# A minibinder against a lysozyme-like protein from Watersipora subatra

The surface covered by the binder was largely helical, with exposed aromatic rings lying beside positively charged arginines. It belonged to a lysozyme-like protein from *Watersipora subatra*, of which the sequence below may be one domain. All structures and effects described here were computed, and none was measured.

Target sequence: MCKKISMFILTLLFMTGINGGIDSSCINCIGKIEGGGRGCQMDGGSLSCGLYQIKHNYWIDCNTGSAWKTCVAAYFCARRCIRRYMDRYGYLCARALGKNVSSLTCEDYGRLHNGGPYGCSKNATLPYVDTMREKCHFCTHFFG

Starting minibinder, 72 residues: MNLDLEEVLEKILEMFKKNFKFNKEEMELLKKYLEENPDEFLGIKLEDIDADILQEVLQYFQKYKKEELKKQ

Structure prediction before any mutation:
Amino acid sequence: MCKKISMFILTLLFMTGINGGIDSSCINCIGKIEGGGRGCQMDGGSLSCGLYQIKHNYWIDCNTGSAWKTCVAAYFCARRCIRRYMDRYGYLCARALGKNVSSLTCEDYGRLHNGGPYGCSKNATLPYVDTMREKCHFCTHFFG
Amino acid sequence: MNLDLEEVLEKILEMFKKNFKFNKEEMELLKKYLEENPDEFLGIKLEDIDADILQEVLQYFQKYKKEELKKQ
């Protein structure tokens, strides 16, 4: 059953100044789709590693400062990497779709995750969106 | 566990105590949760600890707390 944002969580977001970006439920959705363990798989000629199947070049753009495979296998580092990647490249997705960055949806972020910085311009990322619709049942709550 | 990781976990405890008004039992459960899951914080530095990480920790701690209450 979906929940509304609790008063406690809303107070935390307000007090800390969180302003948009990919939210935790969307990162959970990406994790569900990727089905990743803590190791690596060959995917399209290069390794995808960790909980969210993050490639080396993706990790470089996150600028986490920790080693690639260590970071993407550790829950909080991997999720921080995704947030930084989406913050870095959200503007390209917004531009491609003719919308504001604040209006990007989880499906839009999924296309970035799947297809790289220009993923929202690629028809090749549309099947990823189909998979998101099949596996992820989002509650109505604020998307950035 | 290395010293940098220990410092990260202590900082998280401090920020929860300061910002969330957890009672003594909740703080002990949070400490237990963090001590049981230190490898999930590998790659996080002190300067990286922000509202996003605290929100993520809170979400997982709520699951942990729910499970611990079932044992009572």
């Amino acid at each position: 059953m979906c929940k509304k944002i609790s008063m406690f969580i809303l107070t935390l977001l307000f007090m800390t100044g969180i302003n948009g970006g990919i939210d935790s439920s969307c990162i959970n959705c990406i994790g569900k789709i990727e089905g990743g363990g803590r190791g690596c798989q060959m995917d399209g000629g290069s390794l995808s590693c960790g909980l969210y199947q993050i490639k080396h070049n993706y990790w470089i753009d996150c600028n986490t400062g920790s080693a690639w495979k260590t970071c993407v296998a550790a829950y909080f580092c991997a999720r921080r990497c995704i947030r930084r990647y989406m913050d870095r490249y959200g503007y390209l997705c917004a531009r491609a779709l003719g919308k504001n960055v604040s209006s990007l949806t989880c499906e839009d972020y999924g296309r970035l995750h799947n297809g790289g910085p220009y993923g929202c311009s690629k028809n090749a990322t549309l099947p990823y969106v189909d998979t998101m619709r099949e596996k992820c049942h989002f509650c109505t709550h604020f998307f950035g | 566990m290395n010293l940098d990781l220990e410092e990260v976990l202590e900082k998280i405890l401090e920020m929860f105590k300061k910002n969330f008004k957890f009672n003594k039992e909740e703080m002990e459960l949070l400490k237990k949760y963090l001590e049981e899951n230190p490898d999930e914080f590998l790659g996080i530095k002190l300067e990286d600890i922000d509202a996003d990480i605290l929100q993520e920790v809170l979400q997982y701690f709520q699951k942990y707390k729910k499970e611990e209450l079932k044992k009572q």

The starting design reached this surface mainly through a loop and its third helix. Each trial mutated the binder and was compared with the best design so far.

## 1. Tyr60→Met

Tyr60→Met was predicted to impair binding severely. In the binder's third helix, Tyr60 had rested against the target's Tyr75 and hydrogen-bonded to it, whereas the variant could not be placed reliably. Flexible methionine may have fitted this spot poorly, which did not establish that tyrosine was required. The starting design was kept.

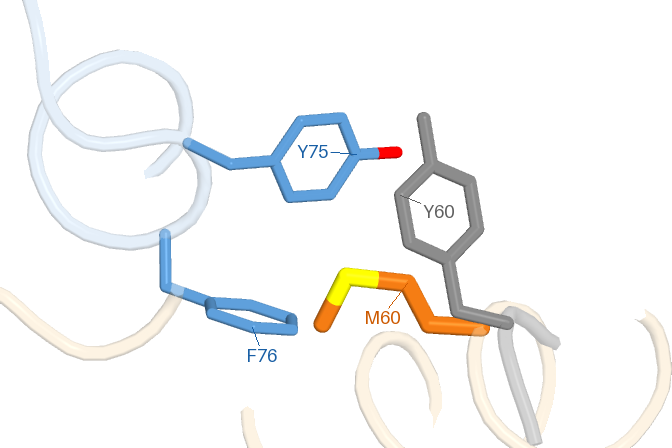
Tyr60→Met laid onto the earlier pose near target Tyr75 and Phe76, with the old side chain gray, the new one orange and target residues blue. The close-ups each come from a single predicted structure, whose polar contacts are dashed; the discussion ignores those that don't recur across predictions.

## 2. Glu26→Gln

With Glu26→Gln, the modelled interaction got much weaker. Glu26, in the binder's second helix, had made no lasting contact with the target, yet removing its charge left the complex without a dependable arrangement. The contacts did not explain this, and the mutation was dropped.

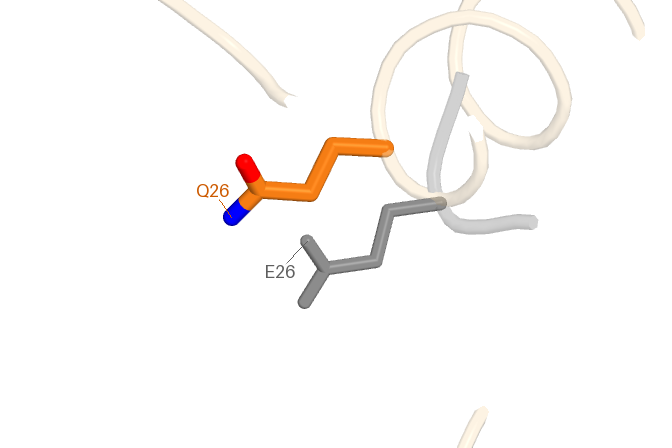
Glu26→Gln laid onto the earlier pose, with no target residue close enough to draw.

## 3. Ile53→Glu/Leu58→Ser

The Ile53→Glu/Leu58→Ser variant was expected to be a far weaker binder. In the third helix, Ile53 had leaned on the target's Arg80 and Leu58 on its Phe8. With both made polar, no trustworthy complex emerged. Lost hydrophobic surface was a plausible cause, but neither mutation could be singled out, and both were discarded.

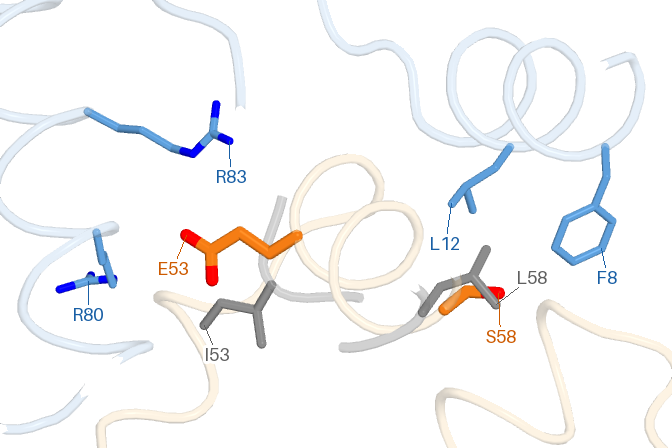
Ile53→Glu/Leu58→Ser laid onto the earlier pose, with target Phe8, Leu12, Arg80 and Arg83.

## 4. Met15→Glu

Met15→Glu left predicted binding about the same. Neither side chain at this position in the first helix engaged the target consistently, which probably explained why a new charge was tolerated. The starting design remained the best design so far.

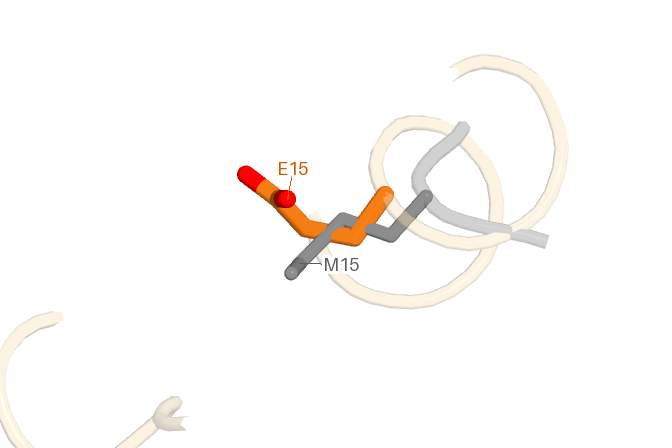
Met15→Glu, with no target residue near enough to be shown.

## 5. Leu58→Lys/Lys65→Met

Leu58→Lys/Lys65→Met was computed to be highly unfavorable. Both sites lay in the third helix, where Leu58 had touched the target's Phe8 and Lys65 had no regular partner. The variant's position was uncertain. As in trial 3, a polar replacement for Leu58 may have suited its hydrophobic surroundings badly, though again a second mutation confounded the result. Neither was kept.

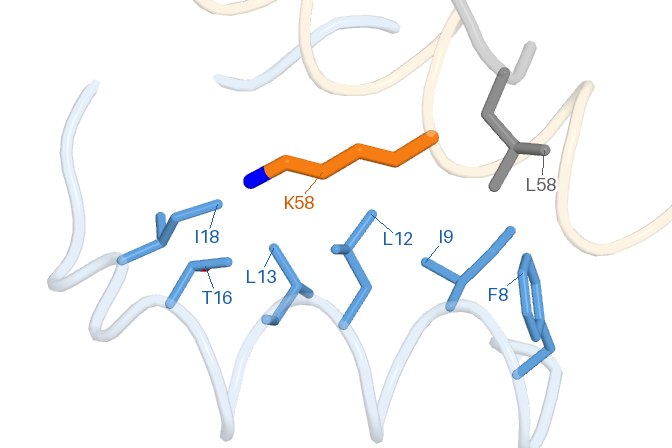
Leu58→Lys laid onto the earlier pose, with target Phe8, Ile9, Leu12, Leu13, Thr16 and Ile18.

## 6. Glu40→Ile

Glu40→Ile made the modelled interaction far weaker and was rejected. From the binder's loop, Glu40 had formed a salt bridge with the target's Arg38, lain against its Tyr75 and Phe76, and hydrogen-bonded to their backbone. Isoleucine gave no reliable placement, probably because its branched hydrocarbon side chain could supply neither charge pairing nor hydrogen bonds.

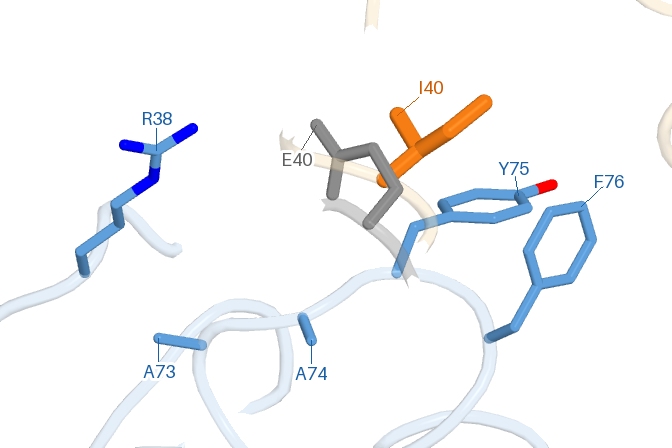
Glu40→Ile beside target Arg38, Ala73, Ala74, Tyr75 and Phe76.

## 7. Asp52→Glu/Tyr60→Ala

Asp52→Glu/Tyr60→Ala was predicted to improve binding greatly. In the third helix, Asp52 had simply rested against the target's Arg83. The longer Glu52 kept that contact and formed salt bridges with Arg80 and Arg83. Ala60 gave up tyrosine's contacts with the target's Tyr75 and settled against Phe76.

Nearby, the binder's Asp50 gained a salt bridge to the target's Arg80, while its Asp48 traded packing and a salt bridge with that arginine for a backbone hydrogen bond. Better charge pairing, a closer fit around alanine, or both could have accounted for the gain. This variant became the best design so far.

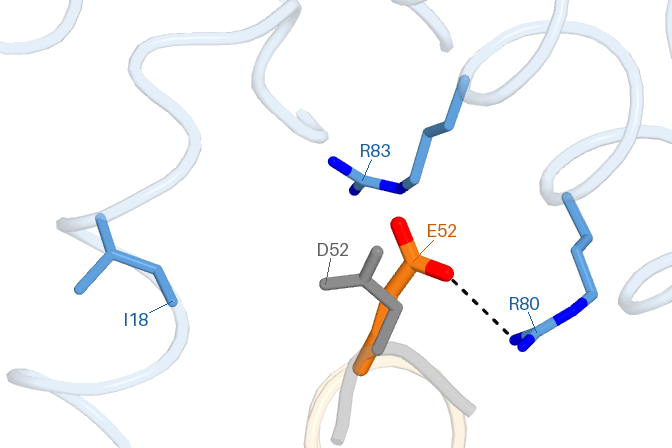
Asp52→Glu with target Ile18, Arg80 and Arg83.

## 8. Asn19→Met/Val57→Trp

Asn19→Met/Val57→Trp was expected to give a much weaker binder. Asn19, in the first helix, had only grazed the target's Phe8, while Val57, in the third, had sat against its Phe76. The variant found no convincing position. Tryptophan may have been too bulky for valine's place, although its effect was not isolated. The pair was dropped.

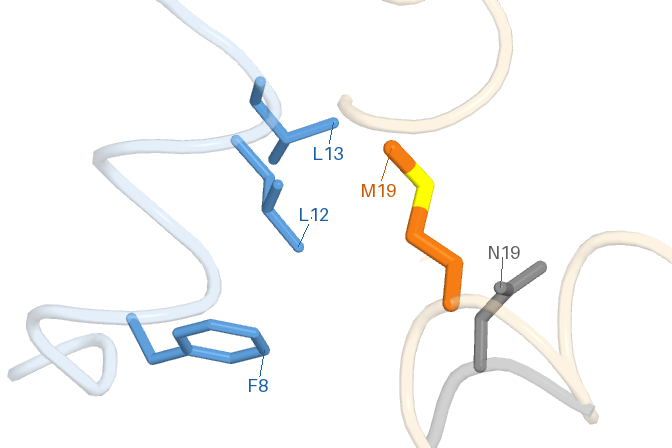
Asn19→Met near target Phe8, Leu12 and Leu13.

## 9. Phe41→Tyr

Phe41→Tyr was computed to be strongly unfavorable. The loop residue Phe41 had lain against the target's Phe76, and adding just a hydroxyl left the complex poorly defined. The site perhaps had little tolerance for extra size or polarity on the ring. Phenylalanine stayed.

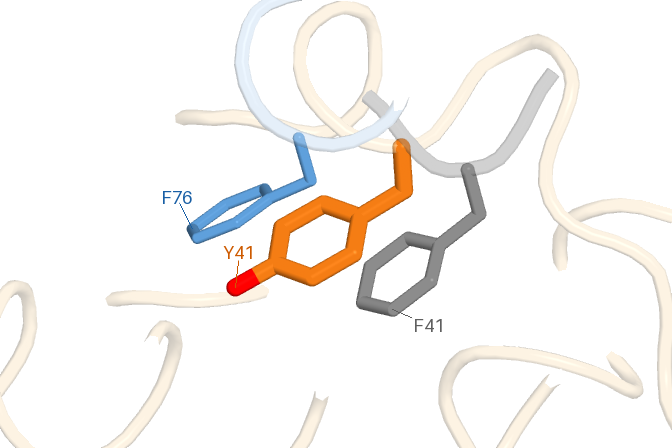
Phe41→Tyr next to target Phe76.

## 10. Glu56→Leu

The modelled interaction got far weaker with Glu56→Leu. From the third helix, Glu56 had formed salt bridges with the target's Arg79 and Arg83, hydrogen-bonded to its Ser24, and pressed against Phe76 and Arg79. The variant could not be positioned with confidence, presumably because leucine could replace only the nonpolar part of that role. Glutamate was retained.

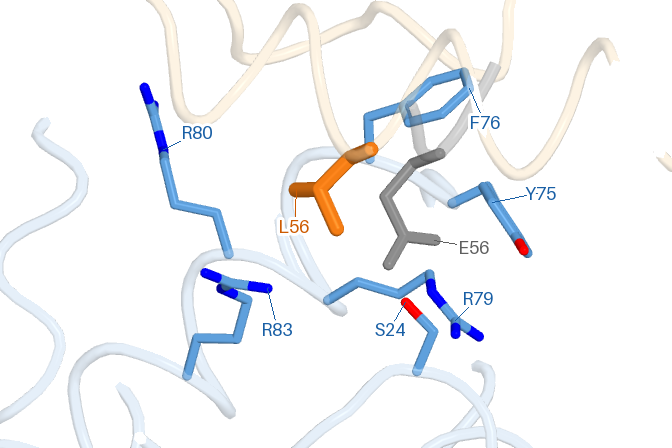
Glu56→Leu among target Ser24, Tyr75, Phe76, Arg79, Arg80 and Arg83.

## 11. Phe41→Trp

Phe41→Trp was predicted to impair binding sharply and was not kept. Tryptophan still met the target's Phe76, but the binder shifted. Its Glu40 lost the salt bridge to the target's Arg38 and a hydrogen bond to the Tyr75 backbone, while its Asp48 exchanged the backbone bond to Arg80 for packing and a salt bridge. Together with trial 9, this suggested that anything larger than phenylalanine disturbed the loop's fit.

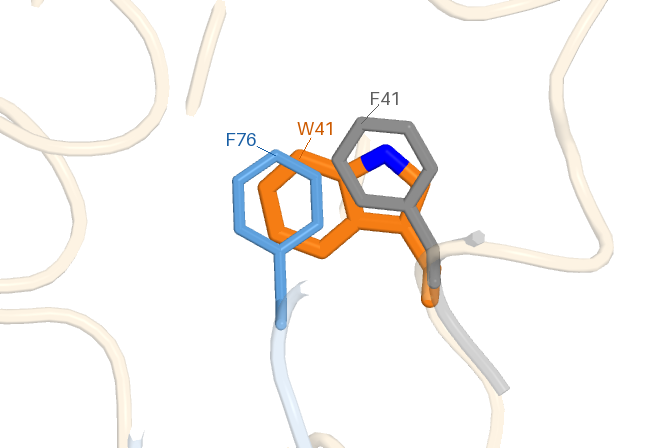
Phe41→Trp next to target Phe76.

## 12. Glu52→Ile

Glu52→Ile was predicted to improve binding. Isoleucine kept this third-helix position against the target's Arg83 but gave up the salt bridges to Arg80 and Arg83. The binder's Asp48 regained packing and a salt bridge with Arg80 in place of its backbone bond, while its Asp50 and Ile53 lost their contacts with that arginine.

Arginine has a hydrocarbon stem as well as a charged tip, and isoleucine may have covered that stem well. Salt bridges from position 52 were evidently dispensable. This variant became the best design so far.

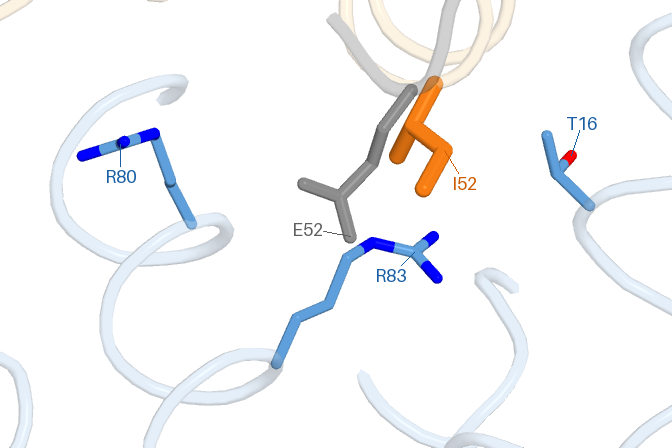
Glu52→Ile with target Thr16, Arg80 and Arg83.

## 13. Glu40→Asp/Glu56→Asp

The Glu40→Asp/Glu56→Asp variant was expected to be a weaker binder. Both aspartates kept their salt bridges, and Asp56 preserved the other helix contacts of Glu56. In the loop, however, Asp40 lost the side-chain hydrogen bond to the target's Tyr75 backbone, and the binder's Leu42 left the target's Thr70. Reach seemed to matter as well as charge, though the cost could not be assigned to either site. Both glutamates stayed.

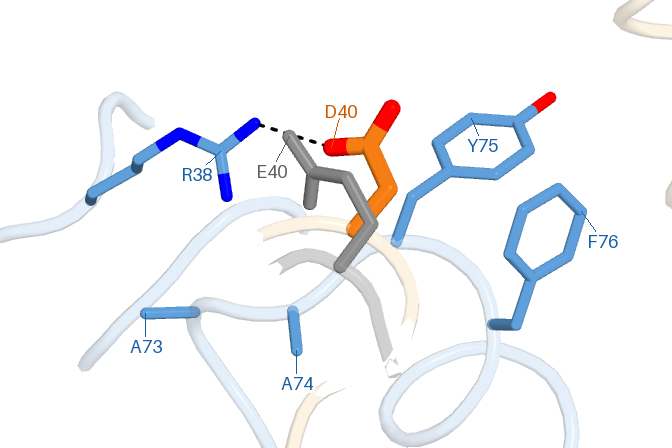
Glu40→Asp beside target Arg38, Ala73, Ala74, Tyr75 and Phe76.

## 14. Ile44→Met/Gln62→Arg

Ile44→Met/Gln62→Arg made the modelled interaction much weaker. In the loop, Met44 kept isoleucine's contacts with the target's Phe76 and Cys77 and also reached Arg80. In the third helix, Arg62 brushed the target's Ile9, where glutamine had had no stable partner. The binder's Ile53 regained the target's Arg80, but its Leu42 lost Thr70. These changes did not readily explain so large a decline, and the pair was discarded.

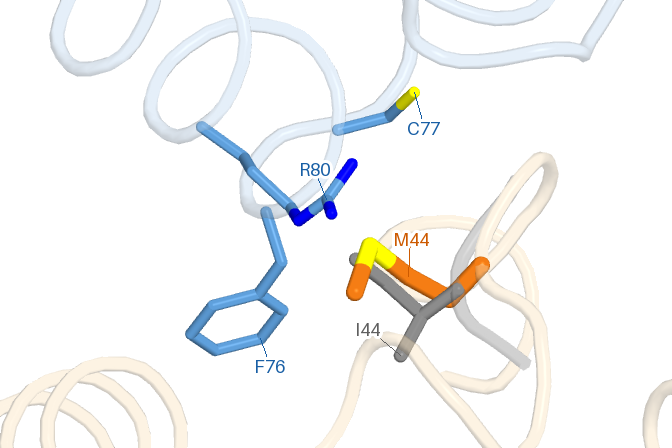
Ile44→Met with target Phe76, Cys77 and Arg80.

## 15. Phe20→Val/Val57→Tyr

Phe20→Val/Val57→Tyr was computed to be very unfavorable. Phe20, in a binder loop, no longer had a persistent target contact, whereas Val57 still sat against the target's Phe76. No credible complex resulted. Crowding at position 57 would have matched trial 8, but shrinking Phe20 might also have unsettled the binder. Neither mutation was carried forward.

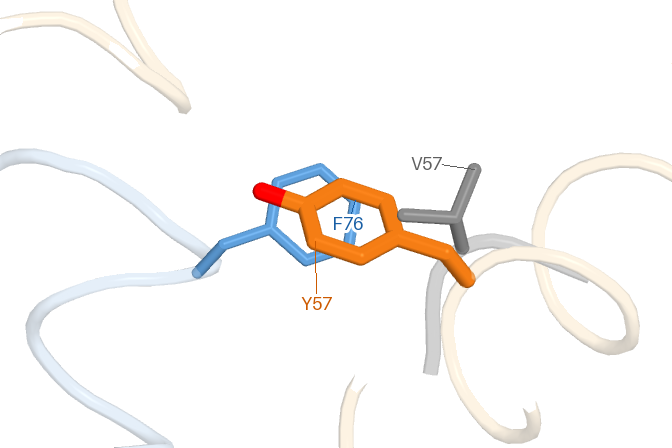
Val57→Tyr laid onto the earlier pose beside target Phe76.

## 16. Ala51→Val/Val57→Phe

Ala51→Val/Val57→Phe was predicted to impair binding greatly and was rejected. In the third helix, position 51 had no regular target contact before or after. Phe57 still touched the target's Phe76, but the binder's Leu42 lost Thr70. Every aromatic tried at position 57 had accompanied a large predicted loss, suggesting limited room, although each came with another mutation.

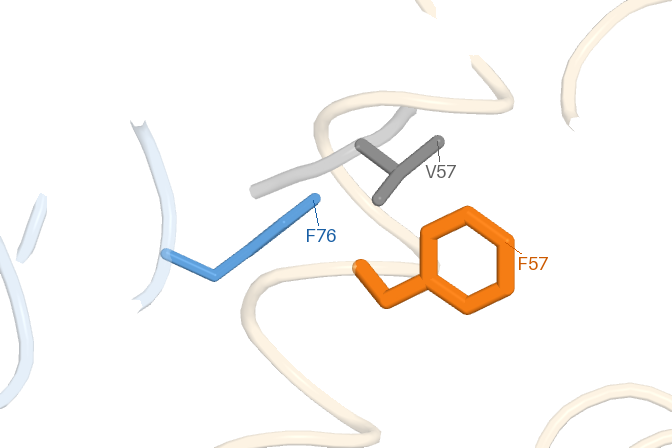
Val57→Phe beside target Phe76.

## What the target wants from a binder

The best design overall came from trial 12. It carried Asp52→Ile/Tyr60→Ala relative to the start and was expected to be a far stronger binder.

Final sequence: MNLDLEEVLEKILEMFKKNFKFNKEEMELLKKYLEENPDEFLGIKLEDIDAIILQEVLQAFQKYKKEELKKQ

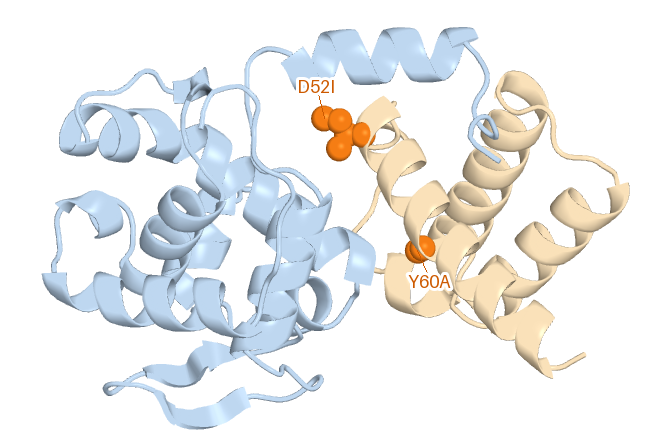
The whole final complex, with the target pale blue, the binder pale orange and the side chains that differ from the start as orange spheres.

The predictions favored a close-fitting nonpolar surround for the target's Phe76, supplied by the binder's Phe41, Ile44, Val57 and Ala60. Around it they favored glutamate at binder position 40, paired with the target's Arg38 and Tyr75 backbone, and at position 56, paired with its Arg79, Arg83 and Ser24. Against Arg83, binder position 52 did best as hydrophobic isoleucine. The binder's Asp48, Leu42, Gln55 and Gln59 completed the interface at the target's Arg80, Thr70, Leu13 and Ser24, respectively, but were never varied.

The predictions argued against larger rings at binder position 41, hydrophobic replacements at 40 or 56, shortening both of those glutamates together, methionine at 60 and, for unexplained reasons, glutamine at 26. Less certainly, since the mutations came in pairs, they disfavored aromatics at 57 and polar residues at 58.